Interviewer: The target is Protein GrpE, from Lachnospiraceae.

Target sequence: MKKKKTTMFDMGARSMAEKLLPVVDNFERAMLAAPADGEGKAFAEGITMIYNQMTKTLEDLGVKAIDCVGKEFDPNFHNAVMHIEDENLGENVVAEELLKGYMYKDTVLRHSMVKVAN

Starting binder sequence: SEEEEDDLDEDDEDDDEEREEQKKFERKLKKALKEIFKKMKKLEKRIKKYKNSSDKGNPPQKKELYKIFKKIVDDWKDTLEVAEEIVKALEND

Predicted complex (target, then binder):
Amino acid sequence: MKKKKTTMFDMGARSMAEKLLPVVDNFERAMLAAPADGEGKAFAEGITMIYNQMTKTLEDLGVKAIDCVGKEFDPNFHNAVMHIEDENLGENVVAEELLKGYMYKDTVLRHSMVKVAN
Amino acid sequence: SEEEEDDLDEDDEDDDEEREEQKKFERKLKKALKEIFKKMKKLEKRIKKYKNSSDKGNPPQKKELYKIFKKIVDDWKDTLEVAEEIVKALEND
Repeated sequence: MKKKKTTMFDMGARSMAEKLLPVVDNFERAMLAAPADGEGKAFAEGITMIYNQMTKTLEDLGVKAIDCVGKEFDPNFHNAVMHIEDENLGENVVAEELLKGYMYKDTVLRHSMVKVAN
Repeated sequence: SEEEEDDLDEDDEDDDEEREEQKKFERKLKKALKEIFKKMKKLEKRIKKYKNSSDKGNPPQKKELYKIFKKIVDDWKDTLEVAEEIVKALEND
């Protein structure tokens, strides 16, 4: 089965996306670090606005977050770094996202790092 | 007889179209990254001002927020420089 060659565009897009993922991670950390008071709320809103522009730019590039919380653990998309017992959750279910995973088009760019409930 | 050399012409035509669309997309991407960078720097200045202006010192939360956001700005700048180099290389080739 022969398709079009991977273009230099795809190589460049993946390379840029890999460099941007730590930045996206730090935006999420910044939103959590912002104080809940009036000044912190203003900063959180500003951070969120820029975050939304950034994630839309990544989506235009073909980069999308992996939706994992509440779904069955799948090693093709998730990396389980912790297991917990939670009788309110099903077996082998992603209980918490510790690091957001990303797809580039149809391929995994980075696996989600998750806590899995047993 | 007639088909082997014509295949090369189709491949060359497809490559030219993909290359032009790639250049256009990368320029738009670079512009978007620059606009985002300007907003990040403006917000960084505001966060730095609040961190520095506290008479009762800086609460750990504000100091951590500034540290995180400064790294965001620095890493974004590095990515923007890479994007500029990629576009420049494509225009030269």

Designer: Every structure here is computed, and every verdict on binding comes from a predicted interface score, not a measurement.

Interviewer: What does Glu26→Gly/Arg46→Lys do in the binder's first helix?

Designer: It is predicted to boost binding, and becomes the template. Glu26 only grazes the target's Phe9, and glycine gives that up. Lys46 rests against the target's Phe43 as arginine does, while binder Tyr50 gains contact with target Pro35. That may help, but neither substitution can be credited alone.

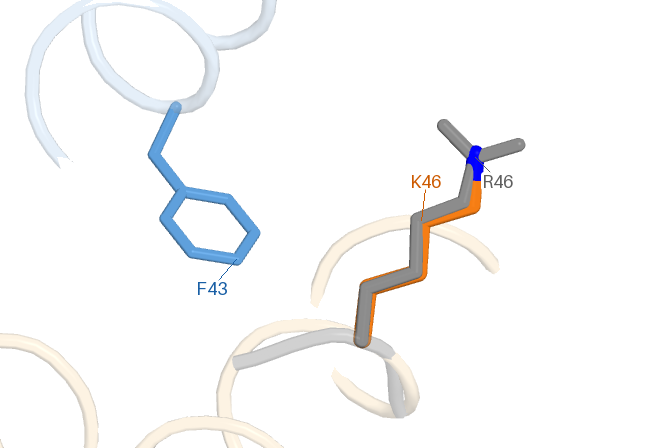
Arg46→Lys beside target Phe43, with the old side chain gray, the new one orange and the target's residues blue. Here and below, any dashes link polar atoms that lie close in one sampled model; a bond that most other predictions lack is treated as absent in the text.

Interviewer: And Leu8→Val/Tyr50→Thr on that template?

Designer: This variant is inferior by the score, so the template stays. Loop position 8 is off the interface either way. Tyr50 spans the target's Pro35, Glu39 and Phe43, whereas threonine reaches only Phe43. Binder Leu43 and Lys46 also lose that ring. A new salt bridge from binder Lys62 to Glu39 apparently cannot make up for the thinner packing.

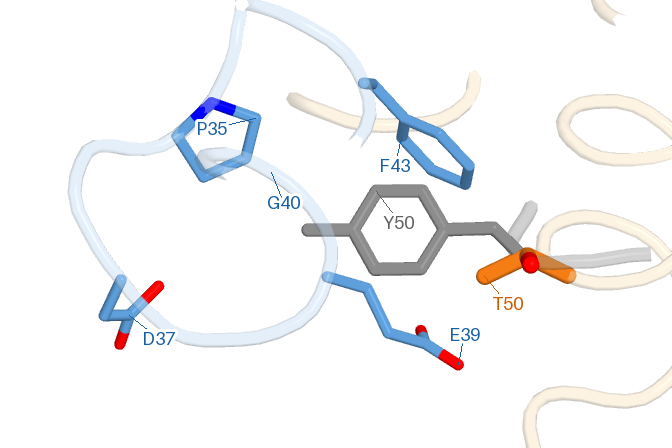
Tyr50→Thr with target Pro35, Asp37, Glu39, Gly40 and Phe43.

Interviewer: What about Lys39→Ser/Phe69→Leu?

Designer: It is predicted to bind far more weakly and is dropped. Lys39 lies along the target's Ile50 and hydrogen-bonds to its Gln53; serine keeps only Ile50. In the second helix, Phe69 meets target Phe27 and Ile47, while leucine merely brushes Ala30 and Ile47. Either the lost hydrogen bond or the looser hydrophobic fit could be responsible.

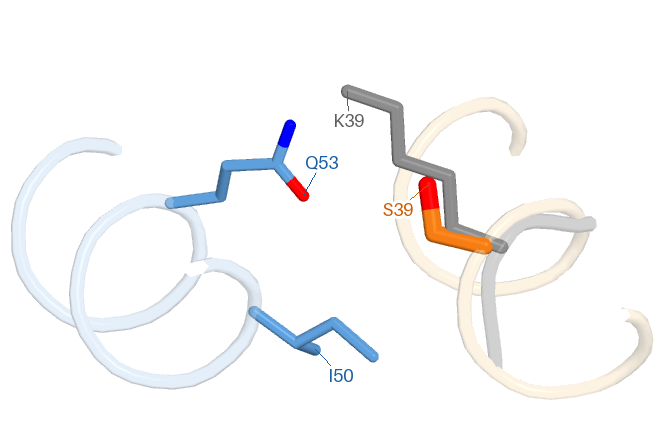
Lys39→Ser with target Ile50 and Gln53.

Interviewer: How does Asp7→Tyr/Val82→Met fare?

Designer: The score is essentially unchanged, and so is the template. Neither residue at loop position 7 engages the target. Val82 touches the target's Met16 and Lys19, and the longer methionine adds Ser15 without evident benefit.

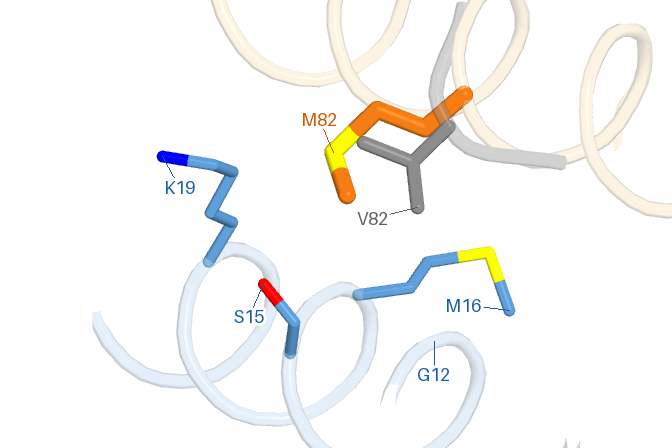
Val82→Met with target Gly12, Ser15, Met16 and Lys19.

Interviewer: Next is Asp15→Glu/Asp93→Gln.

Designer: Predicted binding holds level, so neither is kept. Position 15 trades contact with the target's Lys2 for a salt bridge to its Lys5. At the binder's tail, position 93 moves from skimming Lys5 to resting on target Met8. Such peripheral contacts may gain little because they compete with water.

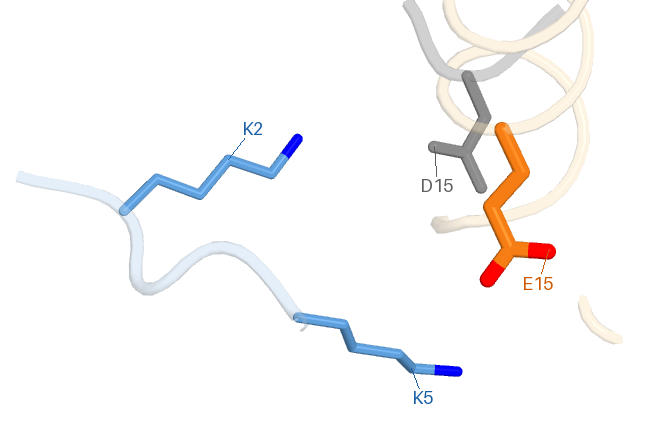
Asp15→Glu with target Lys2 and Lys5.

Interviewer: What happens with Phe25→Arg/Trp76→Phe?

Designer: The pair is computed to be favorable and joins the template. Arg25 keeps the target's Phe9 but gives up its Asp60 and Leu61. Phe76 keeps target Leu20 but gives up Val23 and Met54. Meanwhile, binder Leu29, Leu33 and Ile36 gain contact with Leu61, Met16 and Met54, respectively. Shedding aromatic bulk may let the first helix settle closer, though the two effects cannot be separated.

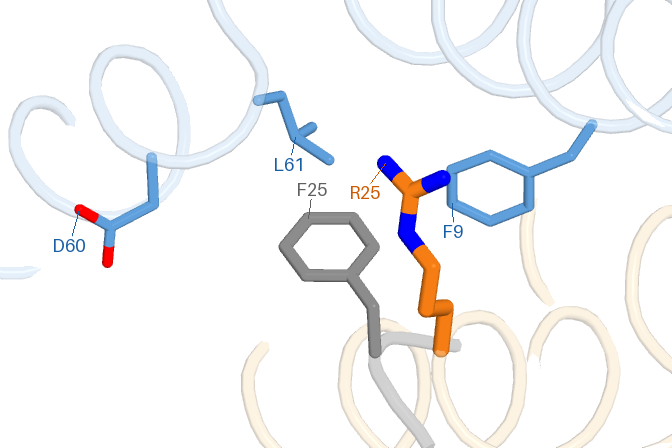
Phe25→Arg with target Phe9, Asp60 and Leu61.

Interviewer: And Leu8→Glu/Phe69→Tyr?

Designer: It is computed to be neutral and is not adopted. Position 8 stays clear of the target. Tyr69 retains target Ile47 but loses Phe27, and binder Glu64 loses its salt bridge to target Arg29. Given the earlier leucine variant, an aromatic ring at 69 may matter more than its exact partners.

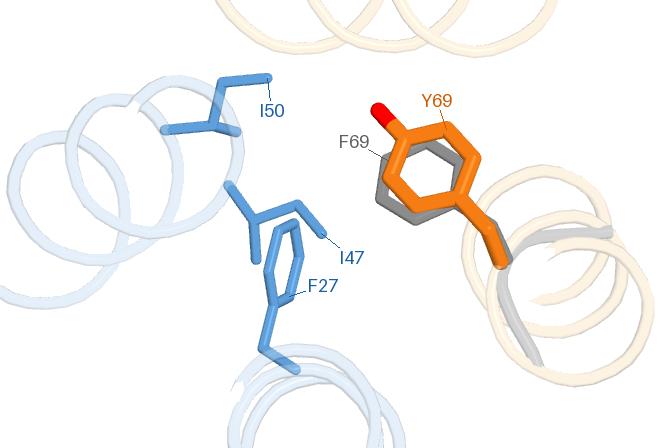
Phe69→Tyr with target Phe27, Ile47 and Ile50.

Interviewer: What comes of Tyr50→Ile/Thr79→Val?

Designer: Predicted binding hardly moves, and the template stands. Ile50 lets go of the target's Pro35 but, unlike threonine, holds Glu39 as well as Phe43. This suggests that a sizable hydrophobic side chain is enough there. Val79 keeps threonine's contacts with target Met16 and Leu20 and adds Lys19.

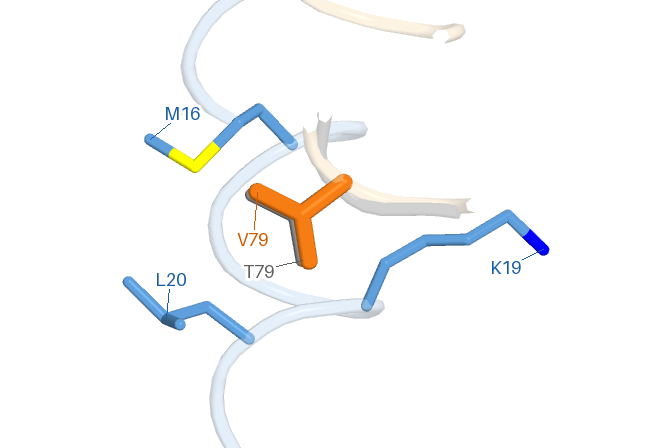
Thr79→Val with target Met16, Lys19 and Leu20.

Interviewer: How about Gly26→Arg/Leu33→Phe?

Designer: That is predicted to diminish binding, so it is set aside. Arg26 leans on the target's Phe9, which glycine scarcely reaches. Phe33 extends beyond target Met16 to Leu20 and Thr57. However, binder Leu29 loses Met16, and Asp93 loses target Met8. The added bulk may displace neighbors that already fit.

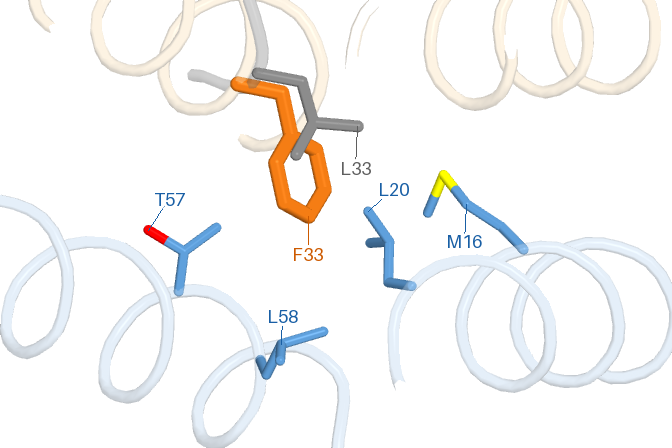
Leu33→Phe with target Met16, Leu20, Thr57 and Leu58.

Interviewer: Where does Ile36→Met/Ile72→Ser land?

Designer: It is about even by the score and is not carried forward. Met36 keeps the target's Gln53 and Met54 and adds Thr57. Ser72 keeps target Phe27 but loses Asn26. Elsewhere, binder Thr79 gains a hydrogen bond to the backbone of target Lys19, while binder Leu43 loses target Ile50. Gains and losses may cancel.

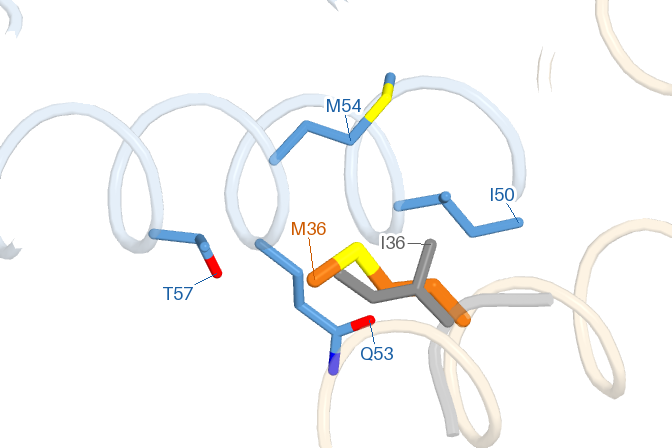
Ile36→Met with target Ile50, Gln53, Met54 and Thr57.

Interviewer: And Ile72→Val/Asp93→Gln?

Designer: No real change is predicted, so the template remains. Valine preserves isoleucine's contacts with the target's Asn26 and Phe27, and Gln93 meets target Met8 just as aspartate does. Isoleucine's extra carbon seems dispensable.

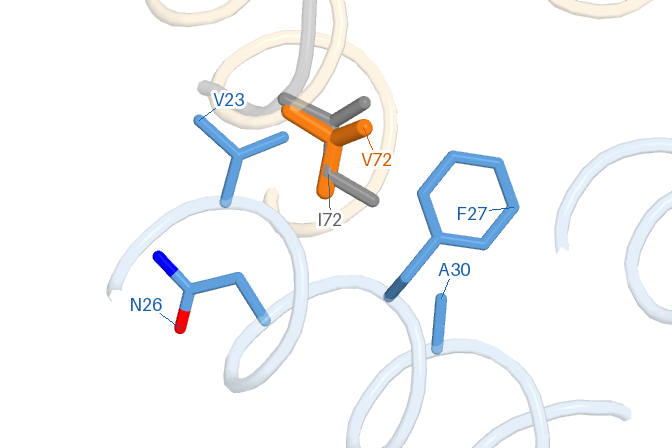
Ile72→Val with target Val23, Asn26, Phe27 and Ala30.

Interviewer: What does Gln22→Arg/Glu64→Ala do?

Designer: The score stays much the same, and both are left out. Position 22 shifts from the target's Phe9 to its Thr7. Ala64 cannot form glutamate's salt bridge with target Arg29, which again seems to contribute little.

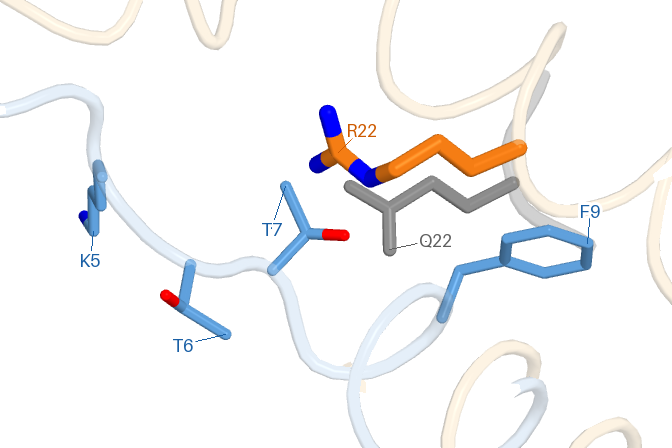
Gln22→Arg with target Lys5, Thr6, Thr7 and Phe9.

Interviewer: Then consider Ala32→Val/Phe76→Ser.

Designer: This is computed to make little difference, and the template holds. Valine firms up alanine's faint contact with the target's Thr57. Ser76 abandons target Leu20 and only skims Val23, while binder Thr79 hydrogen-bonds to the backbone of target Lys19. Either the ring at 76 is expendable or those gains cover its loss.

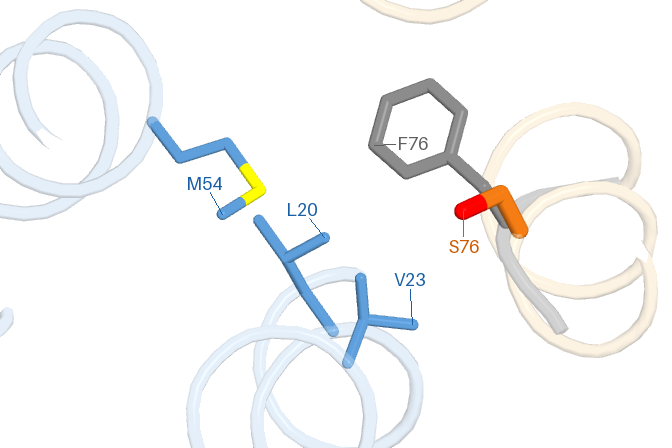
Phe76→Ser with target Leu20, Val23 and Met54.

Interviewer: How does Lys71→Ser/Asp75→Thr turn out?

Designer: It is far inferior by the score and is discarded. Lys71 lightly touches the target's Asn26, and Asp75 its Val23 and Asn26. Neither replacement holds a contact, and the binder docks differently. Such faint contacts do not explain so large a drop. These charged residues might stabilize the second helix or disfavor other poses.

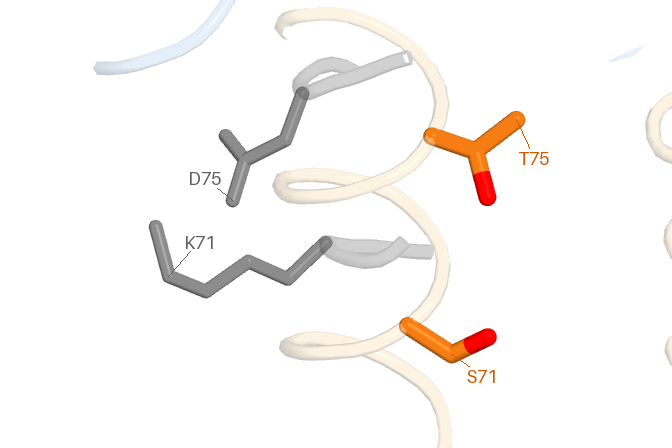
Lys71→Ser/Asp75→Thr with the old binder overlaid on the new pose and no target residue near enough to draw.

Interviewer: What about Leu33→Tyr/Lys39→Glu?

Designer: The combination is computed to be strongly unfavorable, leaving the template in place. Leu33 sits against the target's Met16, but tyrosine only brushes Met16 and Leu20, a hydrophobic patch that probably suits its hydroxyl poorly. Glu39 keeps target Ile50 and loses the hydrogen bond to Gln53. Both positions have now featured in two setbacks, though never alone.

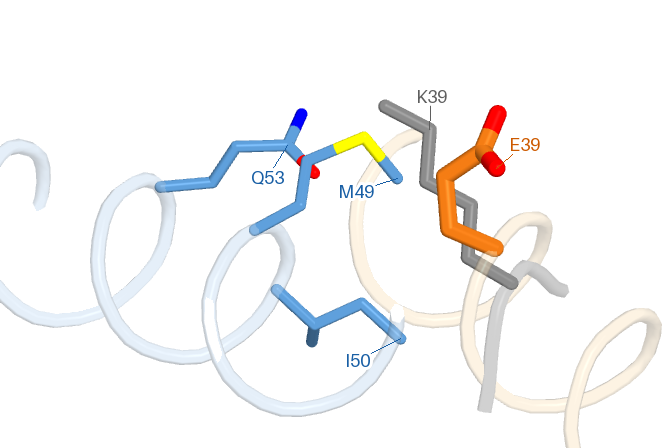
Lys39→Glu with target Met49, Ile50 and Gln53.

Interviewer: And Asp75→Phe/Leu90→Met?

Designer: Much weaker binding is predicted, so neither is retained. Phe75 loses aspartate's light touch on the target's Val23 and Asn26. Position 90 leaves target Met8 and Phe9 for Pro35, Gly40 and Phe43, at the opposite end of the site, reflecting a different pose. Replacing Asp75 is common to both variants that dock differently, which makes it a suspect without isolating it.

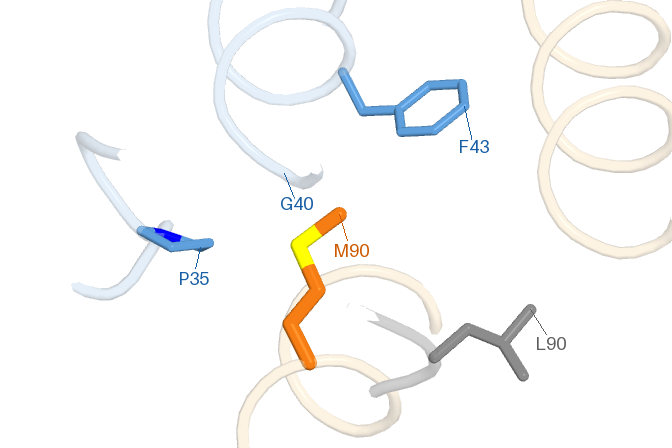
Leu90→Met with target Pro35, Gly40 and Phe43, the old binder overlaid on the new pose.

Interviewer: What does Gln22→Glu/Asp93→Gln give?

Designer: The score is about the same, and the template is kept. Glu22 retains the target's Phe9 and adds a hydrogen bond to its Thr7, while position 93 still meets target Met8. Binder Arg25 comes close to target Lys105, and repulsion between them may offset any gain.

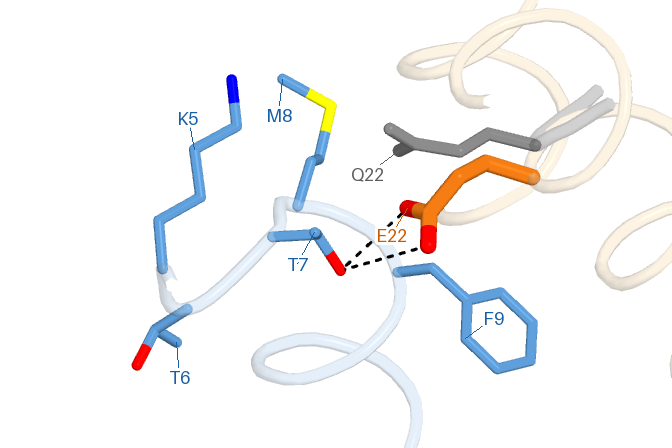
Gln22→Glu with target Lys5, Thr6, Thr7, Met8 and Phe9.

Interviewer: Which design is best overall?

Designer: The template carrying Phe25→Arg/Glu26→Gly/Arg46→Lys/Trp76→Phe. It is predicted to bind far more tightly than the starting binder, with a confidently modelled interface.

Its sequence is: SEEEEDDLDEDDEDDDEEREEQKKRGRKLKKALKEIFKKMKKLEKKIKKYKNSSDKGNPPQKKELYKIFKKIVDDFKDTLEVAEEIVKALEND

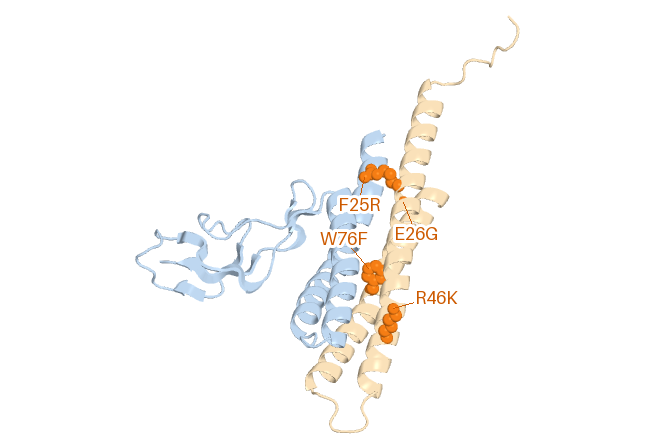
The whole final complex, with the target pale blue, the binder pale orange and the side chains that differ from the start as orange spheres.

Interviewer: So what does this target want from a binder?

Designer: The predictions favor two helices covering a long, mostly hydrophobic surface. Binder Leu29 and Leu33 cover the target's Met16, and Ile36 meets its Met54. Binder Met40 and Phe69 meet target Phe27, while Leu43, Lys46, Ile47 and Tyr50 gather around target Phe43. Several of these are never varied, so their importance is inferred from contacts.

Within that frame, the predictions favor leucine at binder position 33, lysine at 39 to reach target Gln53, a sizable hydrophobic side chain at 50 and an aromatic ring at 69. They also favor Gly26 with Lys46, and Arg25 with Phe76, each as a pair. Positions 22, 64, 72, 82 and 93 look tolerant, and extra peripheral polar contacts bring no clear gain.

The changes to avoid appear to be aromatic bulk at 33, a small polar residue at 50, and replacing Lys39 or Asp75, with caution also at Lys71 and Leu90. Because every step pairs two substitutions, these preferences remain inferences.